# Shaping a minibinder against a lysine-specific metallo-endopeptidase domain

The target is a protein from Enterobacterales that contains a lysine-specific metallo-endopeptidase domain.

Target sequence: MAKTKWPKLPRFFVPLFHCANVYLCRSKEEWQQAEKALGVSLADVSMFNGACRHFFDDVTGENVYLIGVFDNSVSTLVHECAHATFYCCNDVGVTIDTGTANETYCYLLDRMFSAFLPYIKQD

The starting design is an 80-residue minibinder: SREKNLDAHYHLPPKYQPLIQKLLAVTSKAARKAIVREFQAENGPEEGLEYQVAEYLQYLKAKAEGGDLDFEVDLSLFDN

A model of the two together, with the target as the first chain:
């Protein structure tokens, strides 16, 4: 079956590690379109405030982190960015604890959140 | 190419938390259907809620058991 065209989504390319592209879906329709384009089974996200999914493309060797914010909430955005930042640290082998890698996690979360925030606060 | 679906997290709003808790506590299709009807009586009708709940319950089971997150939704949880 032919894949659906990738929707036009805000994109954040993870700095420093260059391990992943992160995409923001702001509606359930954008989320469904992205999942169809990725060729994965669909989640009906109607019930959720947000979502975060972790994909790996065997052909390109790239990670994709798909985040969804469906309630136009900054709180939901921060929540989903936190999930994606955990995926990033895990994918690149950064340990997350109080003694070693806390600033890497905090930096990546800050940069990702800051990149996507303008898309949530605007109608 | 085929993307591999490595993990997923869904953010459940607080209003659905009691609904999900009640559904996890029962095993019969009739009890599940009654719980959903009661929720809709209290919160208003919601189209497709049985599908969404079935999907979420399957997701929770798959996460707990390390199963495939690319499943087909199984509506047999409810007596349709």
């Amino acid at each position: 079956m032919a894949k659906t065209k990738w929707p036009k989504l805000p994109r954040f390319f993870v700095p420093l590690f260059h391990c992943a592209n992160v995409y923001l879906c702001r509606s359930k329709e954008e989320w469904q379109q992205a999942e169809k384009a990725l060729g994965v089974s669909l989640a009906d996200v109607s019930m959720f405030n947000g979502a975060c999914r972790h994909f790996f493309d065997d052909v390109t060797g790239e990670n994709v982190y798909l985040i969804g914010v469906f309630d136009n909430s900054v709180s939901t955005l921060v929540h989903e960015c936190a999930h994606a930042t955990f995926y990033c640290c895990n994918d690149v082998g950064v340990t997350i604890d109080t003694g070693t890698a806390n600033e890497t996690y905090c930096y990546l979360l800050d940069r990702m959140f800051s990149a996507f925030l303008p898309y949530i606060k605007q109608d | 190419s085929r993307e591999k679906n490595l993990d997923a997290h869904y953010h459940l709003p607080p209003k659905y938390q009691p609904l999900i808790q009640k559904l996890l506590a029962v095993t019969s299709k009739a009890a599940r259907k009654a719980i959903v009807r009661e929720f809709q009586a209290e919160n208003g009708p919601e189209e497709g809620l049985e599908y969404q709940v079935a999907e979420y319950l399957q997701y929770l089971k798959a996460k707990a058991e390390g199963g495939d997150l690319d499943f087909e939704v199984d509506l047999s949880l409810f007596d349709n």

The site centres on a target strand running from Asn49 to Asp57, flanked by a loop carrying Asp44, Met47 and Phe48 and a helix carrying His83 and Tyr87. The binder pairs its first strand with this target strand, while its first and third helices meet the loop.

All structures and binding effects described here are computed predictions, not laboratory measurements. Each design is made from and compared with the baseline, the best design so far.

## Design 1: Tyr10 to Glu and Tyr16 to Arg

How would binding shift if the binder took on Tyr10 to Glu and Tyr16 to Arg?

Prediction: It would likely weaken.

In the baseline, Tyr10 on the binder's first strand rests against target Ala43, Phe48 and Ala51, and Tyr16 on its first helix meets target Met47. The mutant cannot be placed reliably. Charged side chains plausibly suit this nonpolar patch poorly, though neither mutation can be singled out. Both tyrosines stay.

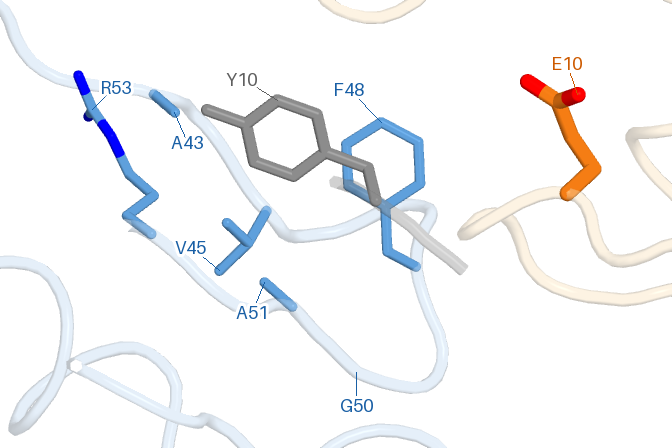
Tyr10 to Glu overlaid on the baseline pose, with the old side chain gray, the new one orange and target residues, including Ala43, Phe48 and Ala51, blue. These views use one predicted model apiece and draw its polar contacts as dashes; the text goes by what most predictions agree on, which may be fewer bonds.

## Design 2: Asp7 to Phe and Pro13 to Asn

What happens when the binder carries Asp7 to Phe and Pro13 to Asn?

Prediction: Binding probably deteriorates sharply.

Binder Asp7 pairs its backbone with target His54 and hydrogen-bonds to target Tyr87. Pro13, just past the binder's strand, lies against target Met47, Phe48 and Asn49. No dependable bound structure emerges, so the cause is unclear, and the pair is dropped.

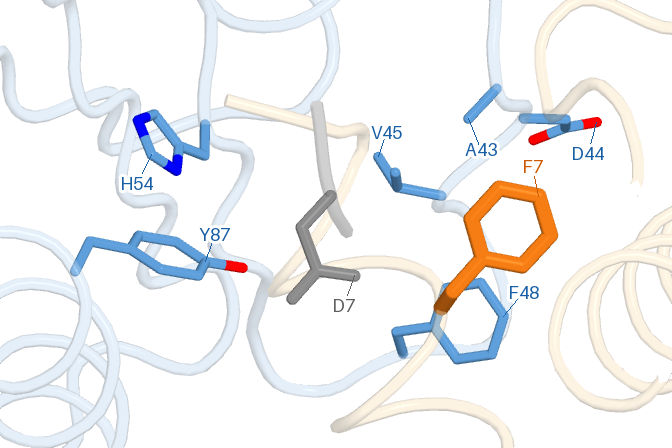
Asp7 to Phe overlaid on the baseline pose, with target residues including His54 and Tyr87.

## Design 3: Asn5 to Leu

Does Asn5 to Leu render the binder less effective?

Prediction: No, it is expected to bind more effectively.

On the binder's strand, Asn5 hydrogen-bonds to target Arg53 and touches Phe55. Leucine gives up that bond and packs against both, while binder Tyr10 gains a hydrogen bond to Arg53. A nonpolar side chain probably suits the phenyl ring and the arginine's hydrocarbon stem. This becomes the baseline.

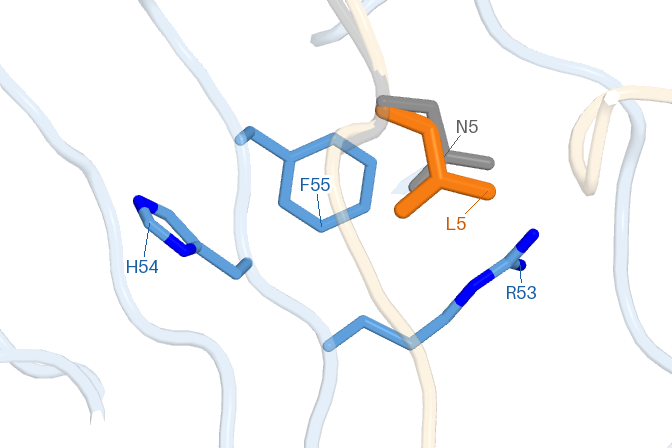
Asn5 to Leu beside target Arg53, His54 and Phe55.

## Design 4: Asp7 to Asn

If Asp7 to Asn were adopted, would it be worth keeping?

Prediction: No, modelled binding declines steeply on this baseline.

Asparagine is similar in size to the aspartate beside target His54 and Tyr87, but uncharged. The mutant has no trustworthy pose, and the old contacts do not explain so large an effect. The baseline stands.

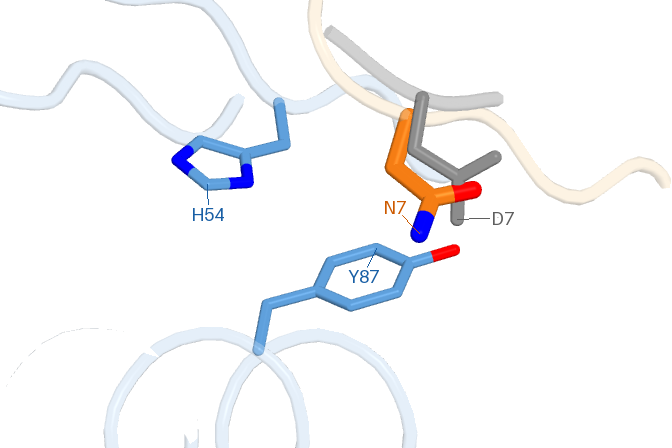
Asp7 to Asn with target His54 and Tyr87.

## Design 5: Asp7 to His

True or false: Asp7 to His would boost the binder's affinity.

Prediction: False; computed affinity falls a long way.

Histidine puts a bulkier ring at the strand position next to target Tyr87. Whether it fits there cannot be seen, because the binder's placement becomes uncertain. The mutation is discarded.

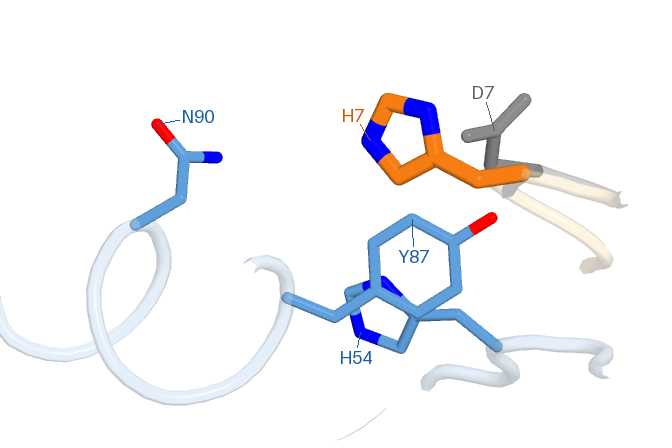
Asp7 to His with target His54, Tyr87 and Asn90.

## Design 6: Phe71 to Trp

Could Phe71 to Trp give the binder a tighter hold?

Prediction: No, a much looser hold is expected.

Phe71, in a binder loop, hydrogen-bonds to target Ser41 through its backbone. Tryptophan could in principle do the same, yet no convincing complex results. The larger ring may disturb the binder's own packing, though the contacts do not show this. Phe71 stays.

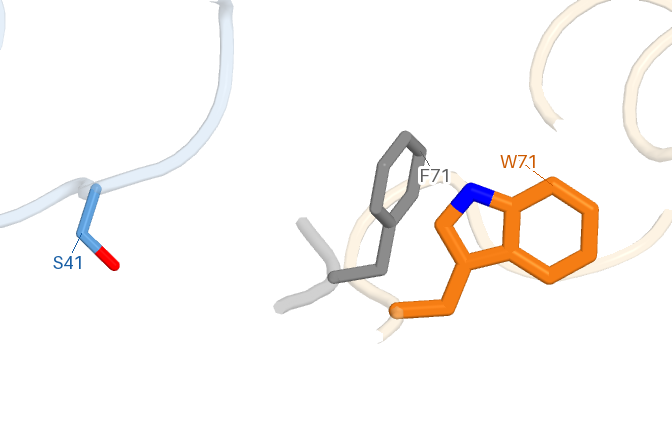
Phe71 to Trp with target Ser41.

## Design 7: Leu6 to Asn

How would binding shift with Leu6 to Asn?

Prediction: It would likely weaken greatly.

Binder Leu6 pairs its backbone with target His54 and lays its side chain against His54 and Phe56. The mutant's position is unresolved. Asparagine is polar and less inclined to form strands, so it may undermine both packing and pairing. Leu6 is retained.

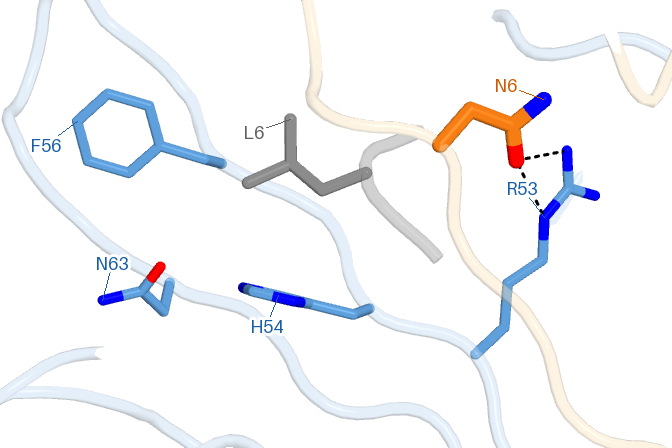
Leu6 to Asn with target Arg53, His54, Phe56 and Asn63.

## Design 8: Tyr10 to Gln and Glu55 to His

What happens when the binder carries Tyr10 to Gln and Glu55 to His?

Prediction: Binding probably deteriorates severely.

Binder Tyr10 covers target Ala43, Phe48 and Ala51 and bonds to Arg53. Glu55, on the binder's third helix, touches target Ala43 and hydrogen-bonds to the Asp44 backbone. The new contacts are too uncertain to read, and either mutation could be responsible. Neither is kept.

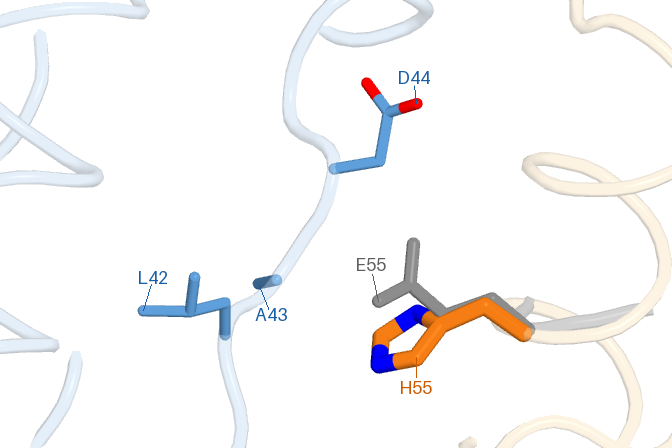
Glu55 to His overlaid on the baseline pose, with target Leu42, Ala43 and Asp44.

## Design 9: Tyr16 to Trp

Does Tyr16 to Trp make the binder less effective?

Prediction: Yes, it is predicted to bind far less effectively.

Binder Tyr16 leans on target Met47. Tryptophan is also aromatic, but the mutant finds no clear seat on the target. Shape may matter here as well as nonpolar character. The baseline keeps its tyrosine.

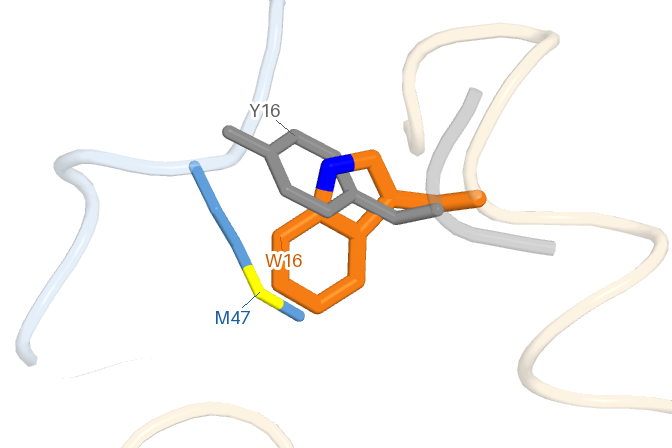
Tyr16 to Trp with target Met47.

## Design 10: Arg2 to His and Glu3 to Phe

Would Arg2 to His and Glu3 to Phe be worth keeping?

Prediction: Yes, modelled binding improves.

In the binder's opening loop, Arg2 bonds to the backbone of target Gly39, whereas His2 only grazes target Phe56, Asp57 and Asp58. On the strand, Glu3 contacts target Leu38 and Phe55 but sits near the likewise negative Asp57. Phe3 spreads across target Leu38, Phe55, Phe56, Asp57, Glu62 and Val64. Less repulsion and broader packing plausibly help, although the two mutations are not separated. Both enter the baseline.

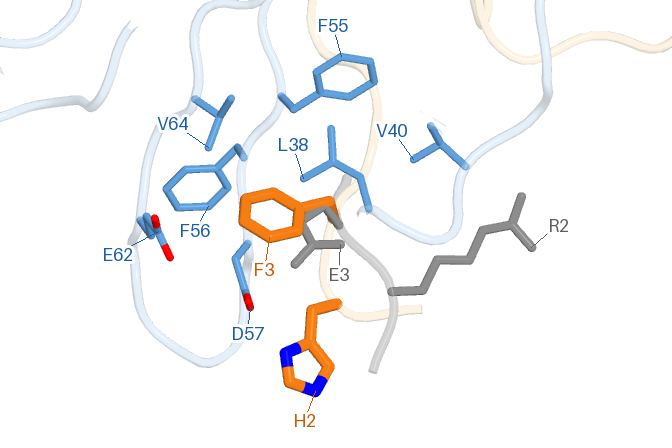
Arg2 to His and Glu3 to Phe, with target residues including Leu38, Phe55, Asp57 and Val64.

## Design 11: Phe3 to Met

True or false: Phe3 to Met would raise affinity.

Prediction: False; computed affinity stays about level.

Methionine keeps the ring's contacts with target Leu38, Phe55, Phe56 and Asp57 but misses Glu62 and Val64. This suggests that a sizeable nonpolar side chain is enough, aromatic or otherwise. Phe3 remains in the baseline.

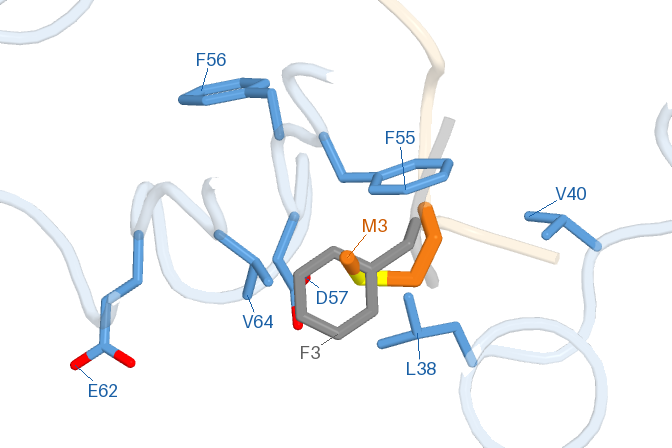
Phe3 to Met, with target residues including Leu38, Phe55, Glu62 and Val64.

## Design 12: Ala8 to Ile and Tyr16 to Leu

Could Ala8 to Ile and Tyr16 to Leu tighten the binder's hold?

Prediction: No, the modelled hold is far looser.

Ile8 on the binder's strand still touches target Arg53, and Leu16 still touches target Met47. However, position 8 loses its backbone hydrogen bond to target Tyr87, and binder Tyr10 stops packing against Arg53. Branched isoleucine may crowd the strand, or leucine may cover Met47 less well. Both are dropped.

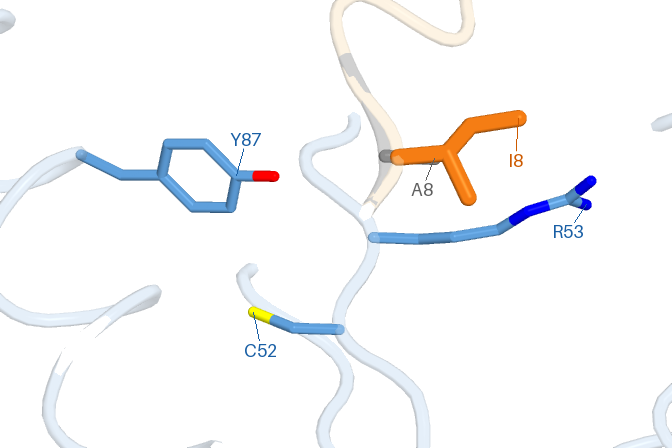
Ala8 to Ile with target Cys52, Arg53 and Tyr87.

## Design 13: Asp7 to Pro and His9 to Asp

How would binding respond to Asp7 to Pro and His9 to Asp?

Prediction: It would likely become much weaker.

Binder Asp7 and His9 pair with the backbones of target His54 and Cys52, and His9 also lies against target His83 and Tyr87. No reliable pose remains. Proline lacks an amide hydrogen and tends to break strands, while aspartate cannot replace a ring's packing, so either could contribute. The baseline is unchanged.

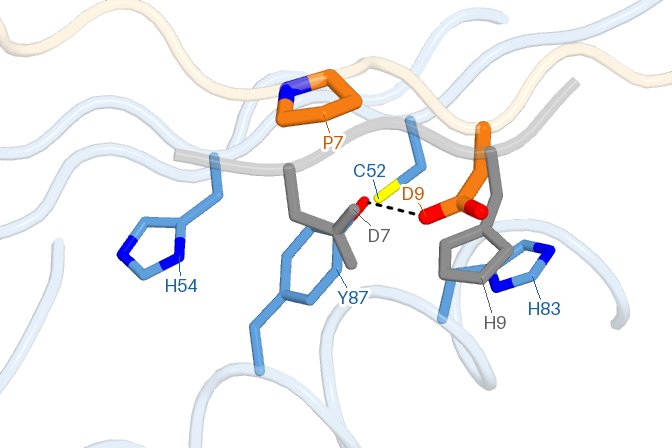
Asp7 to Pro and His9 to Asp with target Cys52, His54, His83 and Tyr87.

## Design 14: Asp7 to Asn and Tyr10 to Phe

What happens when Asp7 to Asn is combined with Tyr10 to Phe?

Prediction: Binding probably deteriorates.

Binder Asn7 still pairs with target His54 and touches Tyr87, but lacks aspartate's hydrogen bond to Tyr87. Phe10 covers target Ala43, Phe48 and Ala51 but loses tyrosine's bond and packing with Arg53. The missing hydroxyl may matter, though its effect is not isolated. This pair is set aside.

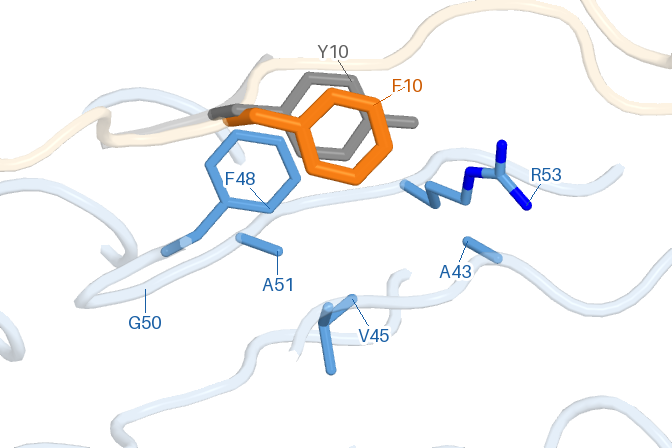
Tyr10 to Phe, with target residues including Phe48, Ala51 and Arg53.

## Design 15: Asp7 to Asn and Pro13 to Ala

Do Asp7 to Asn and Pro13 to Ala render the binder less effective?

Prediction: No, it is predicted to bind more effectively.

Binder Asn7 again keeps its contacts with target His54 and Tyr87, minus the hydrogen bond to Tyr87. Ala13 trades proline's packing against target Met47, Phe48 and Asn49 for a backbone hydrogen bond with Met47, plausibly through the amide hydrogen that proline lacks. Since Asn7 fares poorly in earlier settings, its effect may depend on context or be offset by Ala13, which is not tested alone. Both join the baseline.

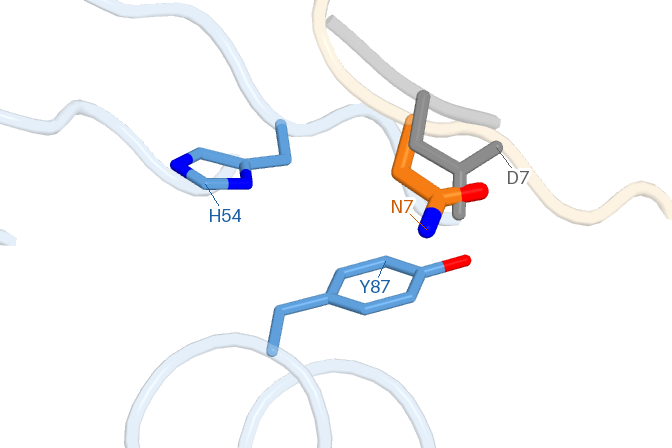
Asp7 to Asn beside target His54 and Tyr87.

## Design 16: Gln52 to Ala

If Gln52 to Ala were adopted, would it be worth keeping?

Prediction: Yes, computed binding improves.

Gln52, on the binder's third helix, touches target Asp44 and Met47. Alanine keeps only Met47, but binder Tyr51 now reaches Asp44 and binder Val53 reaches Met47. The smaller side chain may let the helix settle closer, even though binder Glu55 now sits near the like charge of Asp44. The mutation is kept.

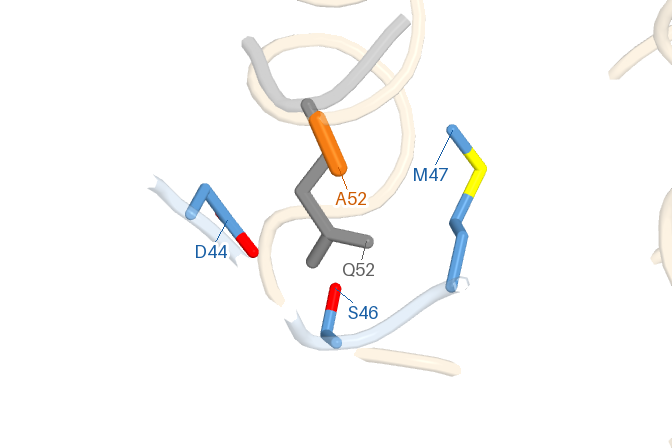
Gln52 to Ala with target Asp44, Ser46 and Met47.

## What this target wants from a binder

Design 16 is the best overall, with a confidently modelled interface and far better predicted binding than the start. It carries Arg2 to His, Glu3 to Phe, Asn5 to Leu, Asp7 to Asn, Pro13 to Ala and Gln52 to Ala.

Final sequence: SHFKLLNAHYHLAPKYQPLIQKLLAVTSKAARKAIVREFQAENGPEEGLEYAVAEYLQYLKAKAEGGDLDFEVDLSLFDN

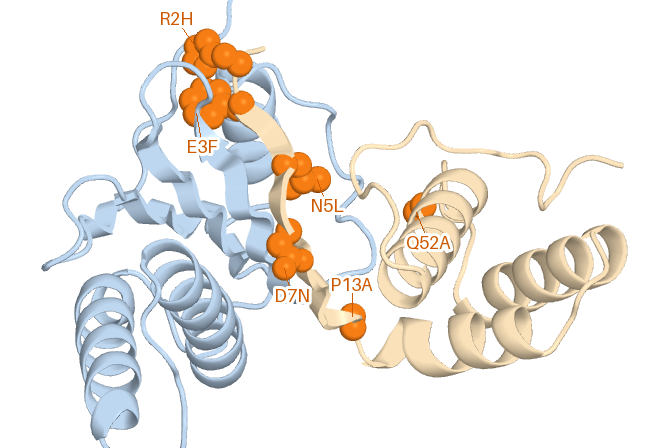
The final complex, with the target pale blue, the binder pale orange and the side chains that differ from the start as orange spheres.

The predictions favor a binder strand that pairs with the target's through positions 4, 6, 7, 9 and 11, extended by a backbone bond from Ala13 to target Met47. They favor nonpolar side chains facing target Leu38, Phe55 and Phe56: Phe or Met at 3, and Leu at 5 and 6. The best model also keeps binder Lys4 in a salt bridge with target Asp58, His9 against target His83 and Tyr87, and Tyr10 spanning target Phe48 and Arg53. Around target Met47, it keeps binder Leu12, Tyr16 and Tyr56, with a small residue at 52.

The predictions disfavor Asn at 6 and Trp at 16 or 71. Evidence from paired mutations also cautions against replacing Tyr10, enlarging Ala8 or putting proline in the strand. Position 7 is sensitive, with Asn favored only alongside Ala13, so a mutation there is best judged in the design that will carry it.